Interviewer: What is the starting design, and how does it sit?

Designer: It is a nanobody against a gammaproteobacterial TetR/AcrR family transcriptional regulator C-terminal domain-containing protein. Structures and binding effects alike are computed, not measured, and may be mistaken.

Interviewer: The target sequence is: MRRHVAALLVPAATTPALPLKGRLRHVGQGILEHALQADTLAMMRLVVGTSNRTPLLAAEVNRIGWEGGFARVRSAILAGPDQPTDPDALARQFIDLVFAPHQLRALLGEDRGDLIQGIPARVEWGLRLVGVDGVR

The starting nanobody is: EVQLVESGGGLVQPGGSLRLSCAASGRTFGLYSMGWFRQAPGQEREFVALIYRLGGITDYSDSAKGRFTISRDNAKNTVYLQMNSLKPEDTGVYFCAAIRSGILEFSYWGQGTQVTVSS

Here is the predicted structure of the unmutated complex.
Amino acid sequence: MRRHVAALLVPAATTPALPLKGRLRHVGQGILEHALQADTLAMMRLVVGTSNRTPLLAAEVNRIGWEGGFARVRSAILAGPDQPTDPDALARQFIDLVFAPHQLRALLGEDRGDLIQGIPARVEWGLRLVGVDGVR
Amino acid sequence: EVQLVESGGGLVQPGGSLRLSCAASGRTFGLYSMGWFRQAPGQEREFVALIYRLGGITDYSDSAKGRFTISRDNAKNTVYLQMNSLKPEDTGVYFCAAIRSGILEFSYWGQGTQVTVSS
């Protein structure tokens, strides 16, 4: 069986990207899945629980997480030809809407499996609120 | 590390139907959203349909909406494209692709299966 033949014949840079809505959906689901991983939650519990004693470390962890999430969403927006008017604004709005409560709910004891099941609905809500849902 | 093999292509008359299959082997099928793309000679590969790994959500190109249906069978590690009401404009090589979260990651592609729609 030939492996990777199509990838060798058609480089990723020349393959048309998904529509903008699809690119945002993919990255949004990925960010939330990562945020709900057991190792991620364990690290965040430690950071939150020690933040009064190590506030500079806690602030740095928070900054890296948010800047990393923004950068990933921005990269997904820029990866295709259908560009919004303001890619940076859309990326900020989307990450703020999609990320916010799910990790906190898990840290406060809500069942992780239920939260993972809710990822698609959360991402679709984010898409609707930033105006990329609907007829395209 | 993921191998994708398409089948089900062929010659069909306008208005006809075909069902494409894409068998996946290797790494865990459930880690990927699965899609179909197509390419006519001398043209760029274009998006046809995608089924997301979470929630069974699907996306279609404008030309595919209402005529094509993507589905997946996780037990068989297989994704399908049911193509109805085929038009000559649907002629091309159809490729299955596995797409990870985040659009910037490498995707795996099959070798393609030819679909020809003509009288």

Numbering runs sequentially along each chain. What touches what?

Designer: The binder's CDR2 lies across two target helices. Its Arg53 and Asp59 form salt bridges with target Glu33 and Arg25, with its Tyr52 and Leu54 settling between them. Framework Arg45 and Phe47 meet the target loop from Pro16 to Pro19.

Interviewer: What does p.Ser33Thr do in CDR1?

Designer: The serine grazes target His26. The mutant is a far poorer predicted binder, with no reliable pose. Threonine's branching methyl may crowd this spot.

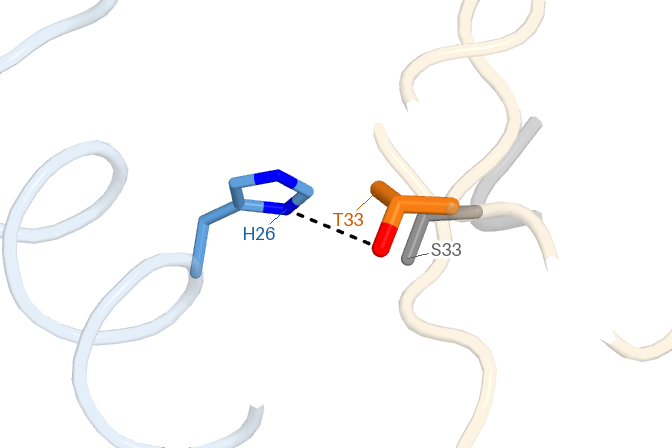
The p.Ser33Thr site by target His26, with the old side chain gray, the new one orange and target residues blue. Dashes in these pictures mark polar contacts in a single prediction; the description keeps to bonds found in a majority of the models.

Interviewer: And p.Tyr108Trp in CDR3?

Designer: The tyrosine has no lasting target contact. The mutant comes out behind in the prediction and cannot be placed confidently. The contacts don't explain why.

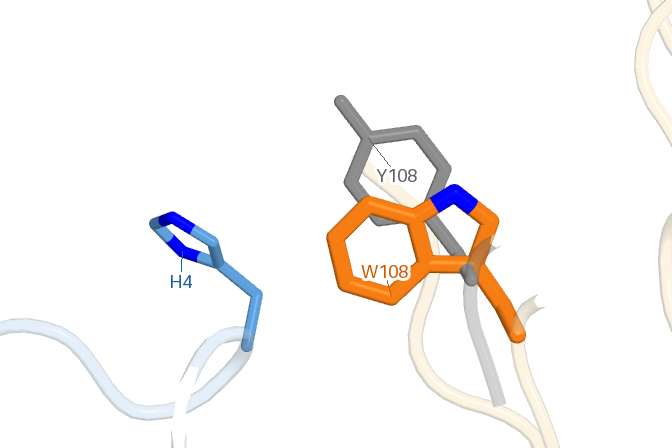
The p.Tyr108Trp site with target His4.

Interviewer: How about p.Ser101Ile with p.Tyr108Met?

Designer: Ser101 brushes target His26, Gly30 and Glu33, while Tyr108 makes no regular contact. The pair is predicted to destabilize the complex greatly, leaving the pose uncertain. Isoleucine may suit that polar patch poorly, but neither mutation is isolated.

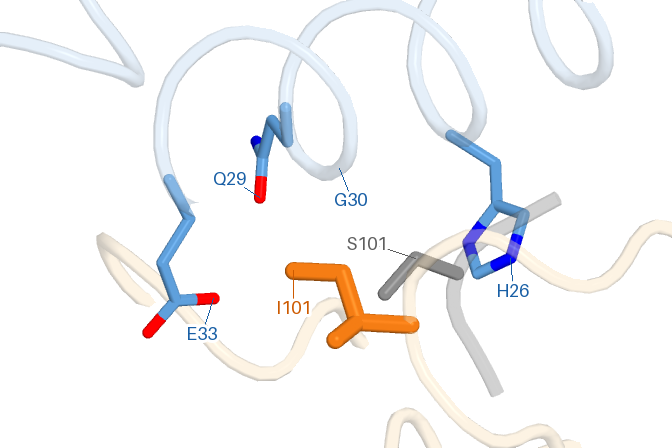
The p.Ser101Ile site with target His26, Gln29, Gly30 and Glu33.

Interviewer: Take p.Tyr52Glu, p.Leu54Phe, p.Ile99Leu and p.Gly102Glu together.

Designer: Tyr52 hydrogen-bonds to the target's Gly22 backbone and lies against its Arg25 and His26. Leu54 nestles among target Gln29, Glu33, Ile119 and Pro120. Ile99 rests on target His26, which Gly102 skims. This mutant falls far behind in the prediction, without a dependable pose. Reshaping so much central packing probably spoils the fit.

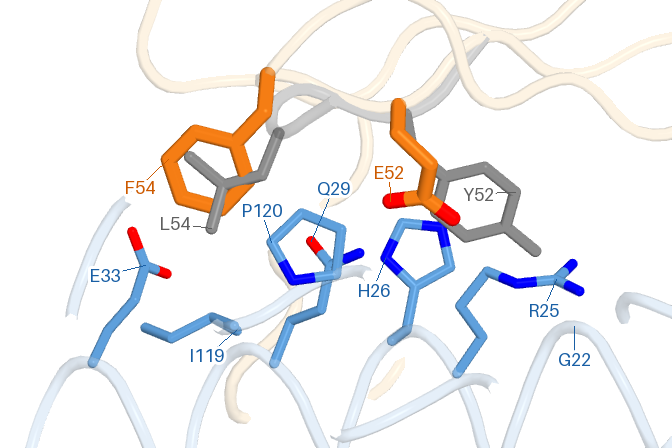
An overlay of p.Leu54Phe and p.Tyr52Glu on the parent's pose, with target Arg25, His26, Gln29 and Ile119.

Interviewer: What about p.Leu54Ile with p.Tyr108Met?

Designer: Of the two, only Leu54 has steady contacts, spanning both target helices. The mutant is a much poorer predicted binder, and its placement is unclear. Isoleucine branches closer to the backbone and might fit badly, though the methionine could be responsible.

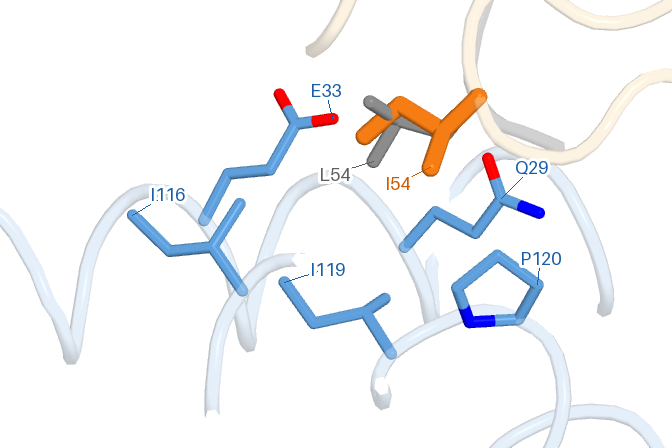
The p.Leu54Ile site with target Gln29, Glu33, Ile119 and Pro120.

Interviewer: And p.Gly102Trp alone?

Designer: The glycine just reaches target His26. Replacing it is predicted to destabilize the complex severely, and no clear pose emerges. There is probably too little room for an indole, or the loop needs glycine's flexibility.

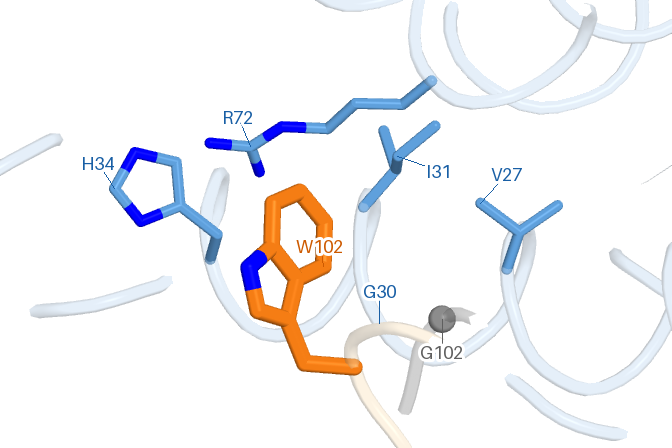
An overlay of p.Gly102Trp on the parent's pose, with target Val27, Gly30, Ile31, His34 and Arg72.

Interviewer: What happens with p.Gly55Ser?

Designer: Gly55 lightly touches target Pro120. The mutant comes out far behind in the prediction, with no trustworthy pose. This CDR2 turn may need backbone angles that glycine adopts most easily.

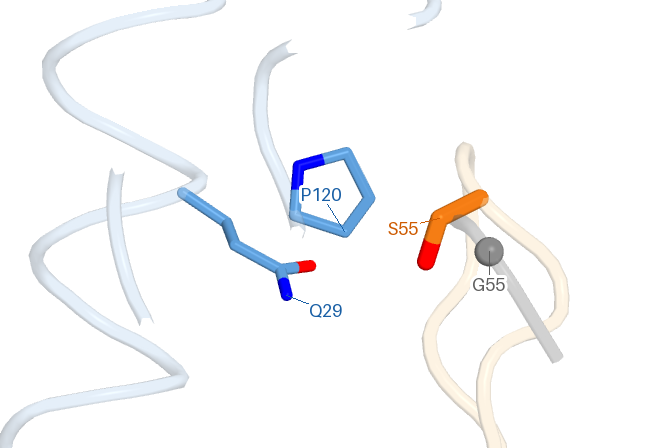
The p.Gly55Ser site with target Gln29 and Pro120.

Interviewer: Suppose p.Ser33Thr is paired with p.Ile103Val.

Designer: Ser33 grazes target His26, and Ile103 has no consistent partner. This is a poorer predicted binder than the parent, again without a settled pose. The drop is smaller than with threonine alone, but no contacts show how valine might soften it.

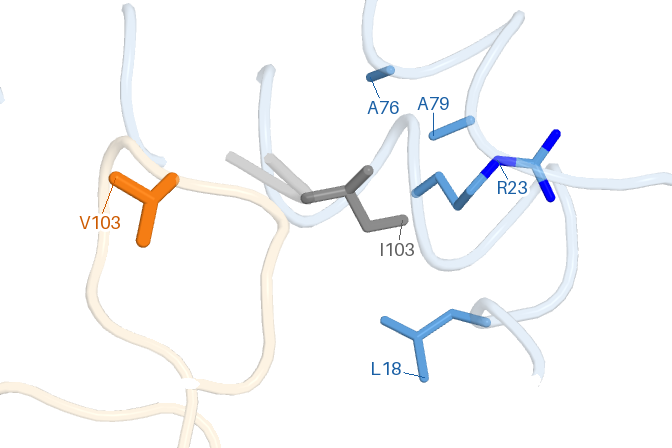
An overlay of p.Ile103Val on the parent's pose, with target Leu18, Arg23, Ala76 and Ala79.

Interviewer: What of p.Leu50Ile, p.Tyr52His, p.Leu54Ala and p.Tyr108Trp?

Designer: Leu50 leans on target Leu18, Tyr52 and Leu54 cover the helices, and Tyr108 has no steady partner. The set is predicted to destabilize the complex greatly, and the pose is unresolved. Smaller residues at 52 and 54 may sacrifice packing, but the tryptophan is also unfavorable alone.

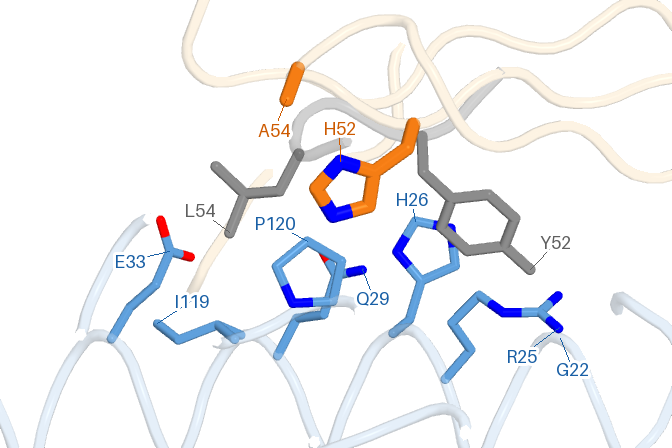
An overlay of p.Tyr52His and p.Leu54Ala on the parent's pose, with target Arg25, His26, Gln29 and Ile119.

Interviewer: And p.Thr58Pro in CDR2?

Designer: The threonine makes no lasting target contact. The mutant is a far better predicted binder and becomes the parent. Proline itself only grazes target Arg25, but the pose shifts. The binder's Gly55 backbone gains a hydrogen bond to target Gln29, and its Asp59 presses against Arg25, while its Leu54 leaves target Pro120. Proline restricts the backbone, so it may hold CDR2 in a more suitable shape.

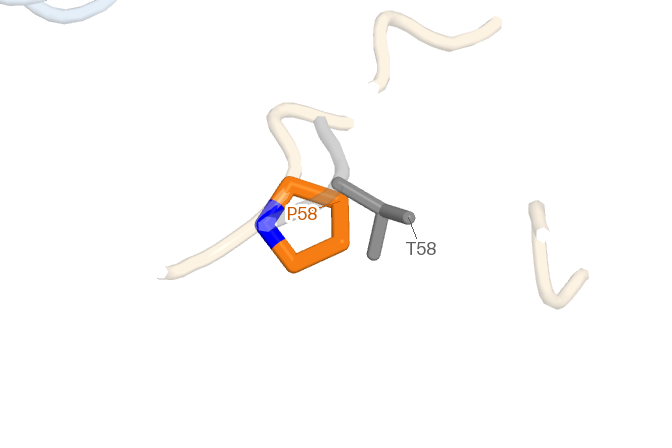
The p.Thr58Pro site, with no target residue near enough to be drawn.

Interviewer: On that parent, what do p.Tyr52Phe and p.Gly56Ala do?

Designer: Tyr52 bonds to the target's Gly22 backbone and contacts its Arg25, His26 and Gln29. Gly56 skims target Pro120. The mutant lands far behind in the prediction, lacking a credible pose. Phenylalanine has no hydroxyl to offer a hydrogen bond, and alanine may strain the turn; either could matter.

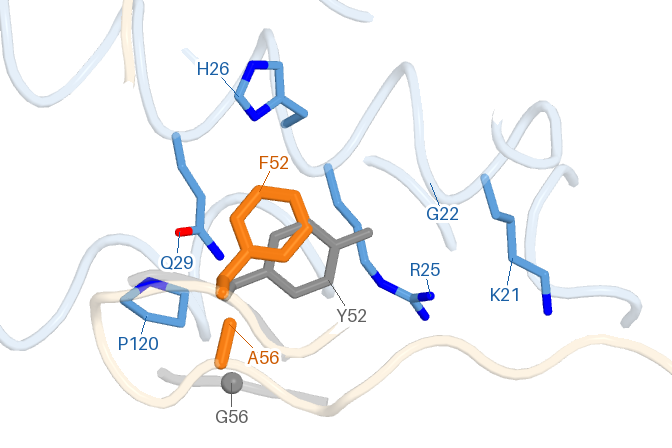
An overlay of p.Tyr52Phe and p.Gly56Ala on the parent's pose, with target Gly22, Arg25, His26 and Pro120.

Interviewer: How about p.Ser33Asn with p.Ile57Pro?

Designer: In this parent, Ser33 has no steady contact and Ile57 rests on target Glu124. The pair is predicted to stabilize the complex, and both are carried forward. Asn33 hydrogen-bonds to target His26, and Pro57 keeps the Glu124 contact. The binder's Leu54 regains target Pro120, while its Asp59 loses some packing against Arg25. Asparagine's amide reaches farther than a serine or threonine hydroxyl, and proline may stiffen CDR2, but their contributions can't be separated.

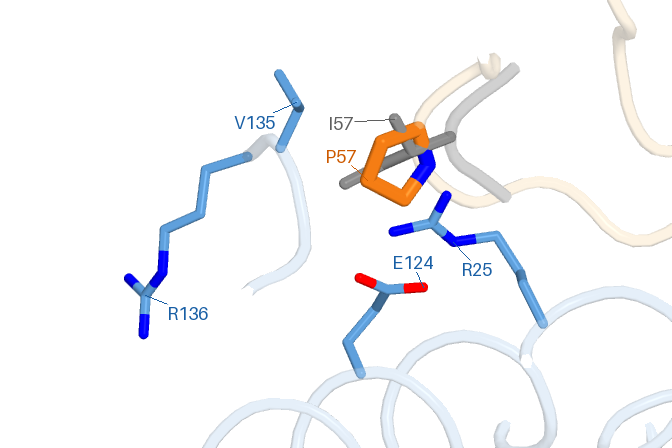
The p.Ile57Pro site with target Arg25, Glu124, Val135 and Arg136.

Interviewer: Consider p.Leu54Phe, p.Asp59His, p.Leu104Ser and p.Glu105Ile.

Designer: Leu54 spans the helices, and Asp59 touches target Gly22 and pairs with its Arg25. Leu104 meets target Ala76, and Glu105 brushes target Ala13 and Thr15. The mutant is a much poorer predicted binder, with no firm placement. Losing the salt bridge is one plausible cause among several.

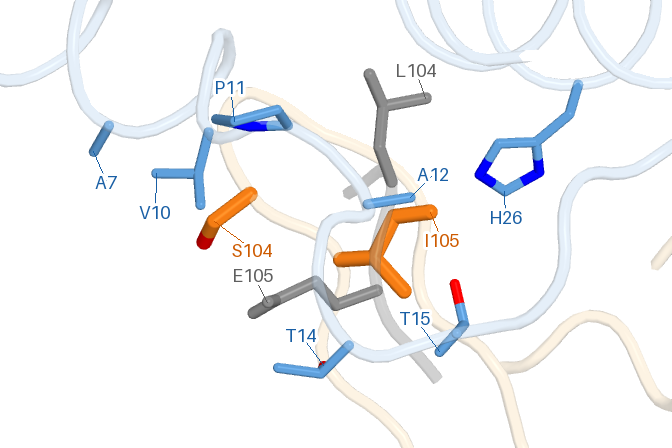
An overlay of p.Leu104Ser and p.Glu105Ile on the parent's pose, with target Val10, Pro11, Ala12, Thr15 and His26.

Interviewer: And p.Tyr52Asp, p.Pro57Tyr, p.Asp59Ser and p.Phe106Tyr?

Designer: Tyr52 and Asp59 hold the target's Gly22 and Arg25, Pro57 meets its Glu124, and Phe106 lies on its Thr15 and Leu18. These mutations are predicted to destabilize the complex greatly, leaving no convincing pose. Removing both the ring and the original salt bridge probably costs too much, though no mutation is isolated.

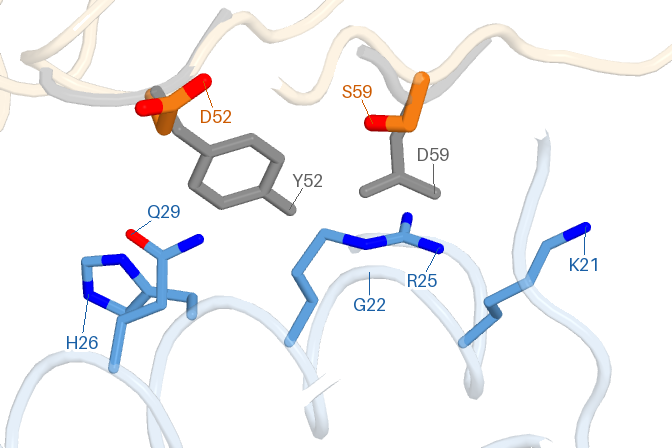
An overlay of p.Tyr52Asp and p.Asp59Ser on the parent's pose, with target Gly22, Arg25, His26 and Gln29.

Interviewer: What does p.Asp59Trp do by itself?

Designer: The aspartate sits against target Gly22 and offsets the charge of target Arg25. The mutant comes out far behind in the prediction, its pose undetermined. Tryptophan adds bulk and, like histidine and serine, lacks the negative charge, suggesting that the salt bridge matters.

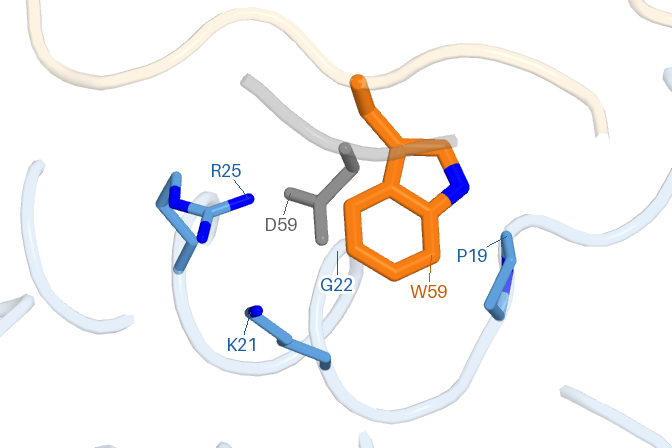
The p.Asp59Trp site with target Pro19, Lys21, Gly22 and Arg25.

Interviewer: What about p.Gly30Arg, p.Ile103Ala, p.Leu104Pro and p.Ser107Pro?

Designer: The binder's Gly30 and Ser107 have no regular contacts. Ile103 bonds through its backbone to target His26, and Leu104 rests on target Ala76. The mutant is a better predicted binder and becomes the parent. Ala103 keeps the backbone bond, while Arg30 and both new prolines make no steady contact. The binder's Gly102 gains two backbone hydrogen bonds with His26, and its Leu54 loses target Gln29. The prolines may shape CDR3 to present its backbone, but the credit belongs to the set.

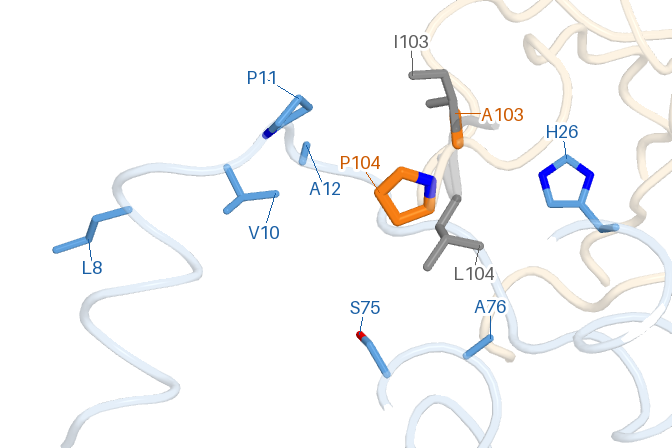
The p.Leu104Pro and p.Ile103Ala sites with target Val10, Pro11, His26, Ser75 and Ala76.

Interviewer: And p.Tyr52Leu with p.Pro57Val?

Designer: Tyr52 bonds to target Gly22 and covers its Arg25, His26 and Gln29, while Pro57 touches Arg25 and Glu124. The mutant comes out behind in the prediction. Both replacements preserve the packing, but leucine cannot make the Gly22 bond. The binder's Asp59 picks up a bond to that backbone and packing against Arg25, and its Leu54 reaches target Ile116. However, its Gly102 loses the bond to the His26 backbone. The lost bonds, or a looser CDR2, may outweigh the gains.

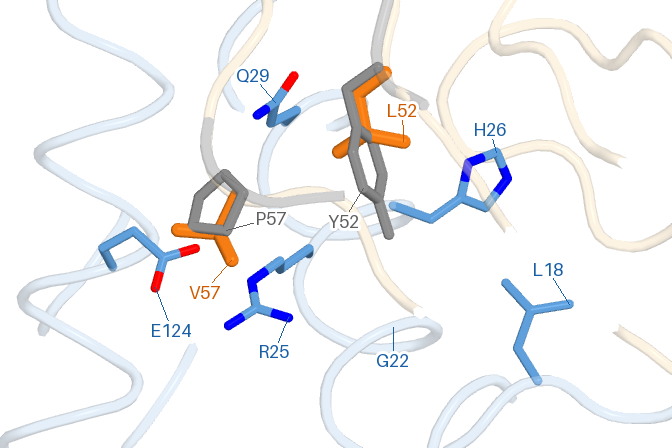
The p.Tyr52Leu and p.Pro57Val sites with target Gly22, Arg25, His26, Gln29 and Glu124.

Interviewer: Which design is best overall?

Designer: The one carrying p.Gly30Arg, p.Ser33Asn, p.Ile57Pro, p.Thr58Pro, p.Ile103Ala, p.Leu104Pro and p.Ser107Pro. It is a far better predicted binder than the starting design, with a confidently modelled interface.

Its sequence is: EVQLVESGGGLVQPGGSLRLSCAASGRTFRLYNMGWFRQAPGQEREFVALIYRLGGPPDYSDSAKGRFTISRDNAKNTVYLQMNSLKPEDTGVYFCAAIRSGAPEFPYWGQGTQVTVSS

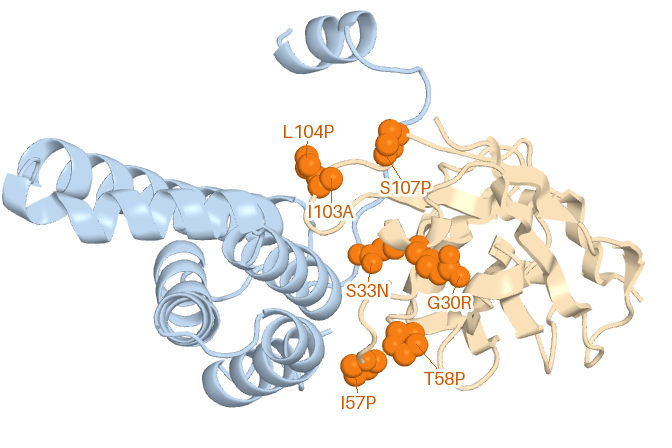
The final complex, with the target pale blue, the binder pale orange and side chains that differ from the start as orange spheres.

Interviewer: So what does this target want from a binder?

Designer: The predictions favor hydrogen bonds around target His26, from the binder's Asn33 and the backbone of its residues 102 and 103. They favor opposite charges at either end of that site: Asp59 for target Arg25, and Arg53, joined by polar Ser101, for target Glu33. Between them, the binder's Tyr52 supplies a ring and a hydrogen bond, and its Leu54 covers target Ile119 and Pro120. Its Phe37, Phe47, Leu50 and Phe106 give a nonpolar surface to the target loop from Thr15 to Pro19.

Proline is favored at binder position 58 and, as part of combinations, at 57, 104 and 107. The predictions argue against replacing the binder's Gly55 or Gly102, putting threonine at 33 or tryptophan at 108, and giving up the charge at 59. Changes at 52 and 54 also look risky, though they appear only alongside other mutations.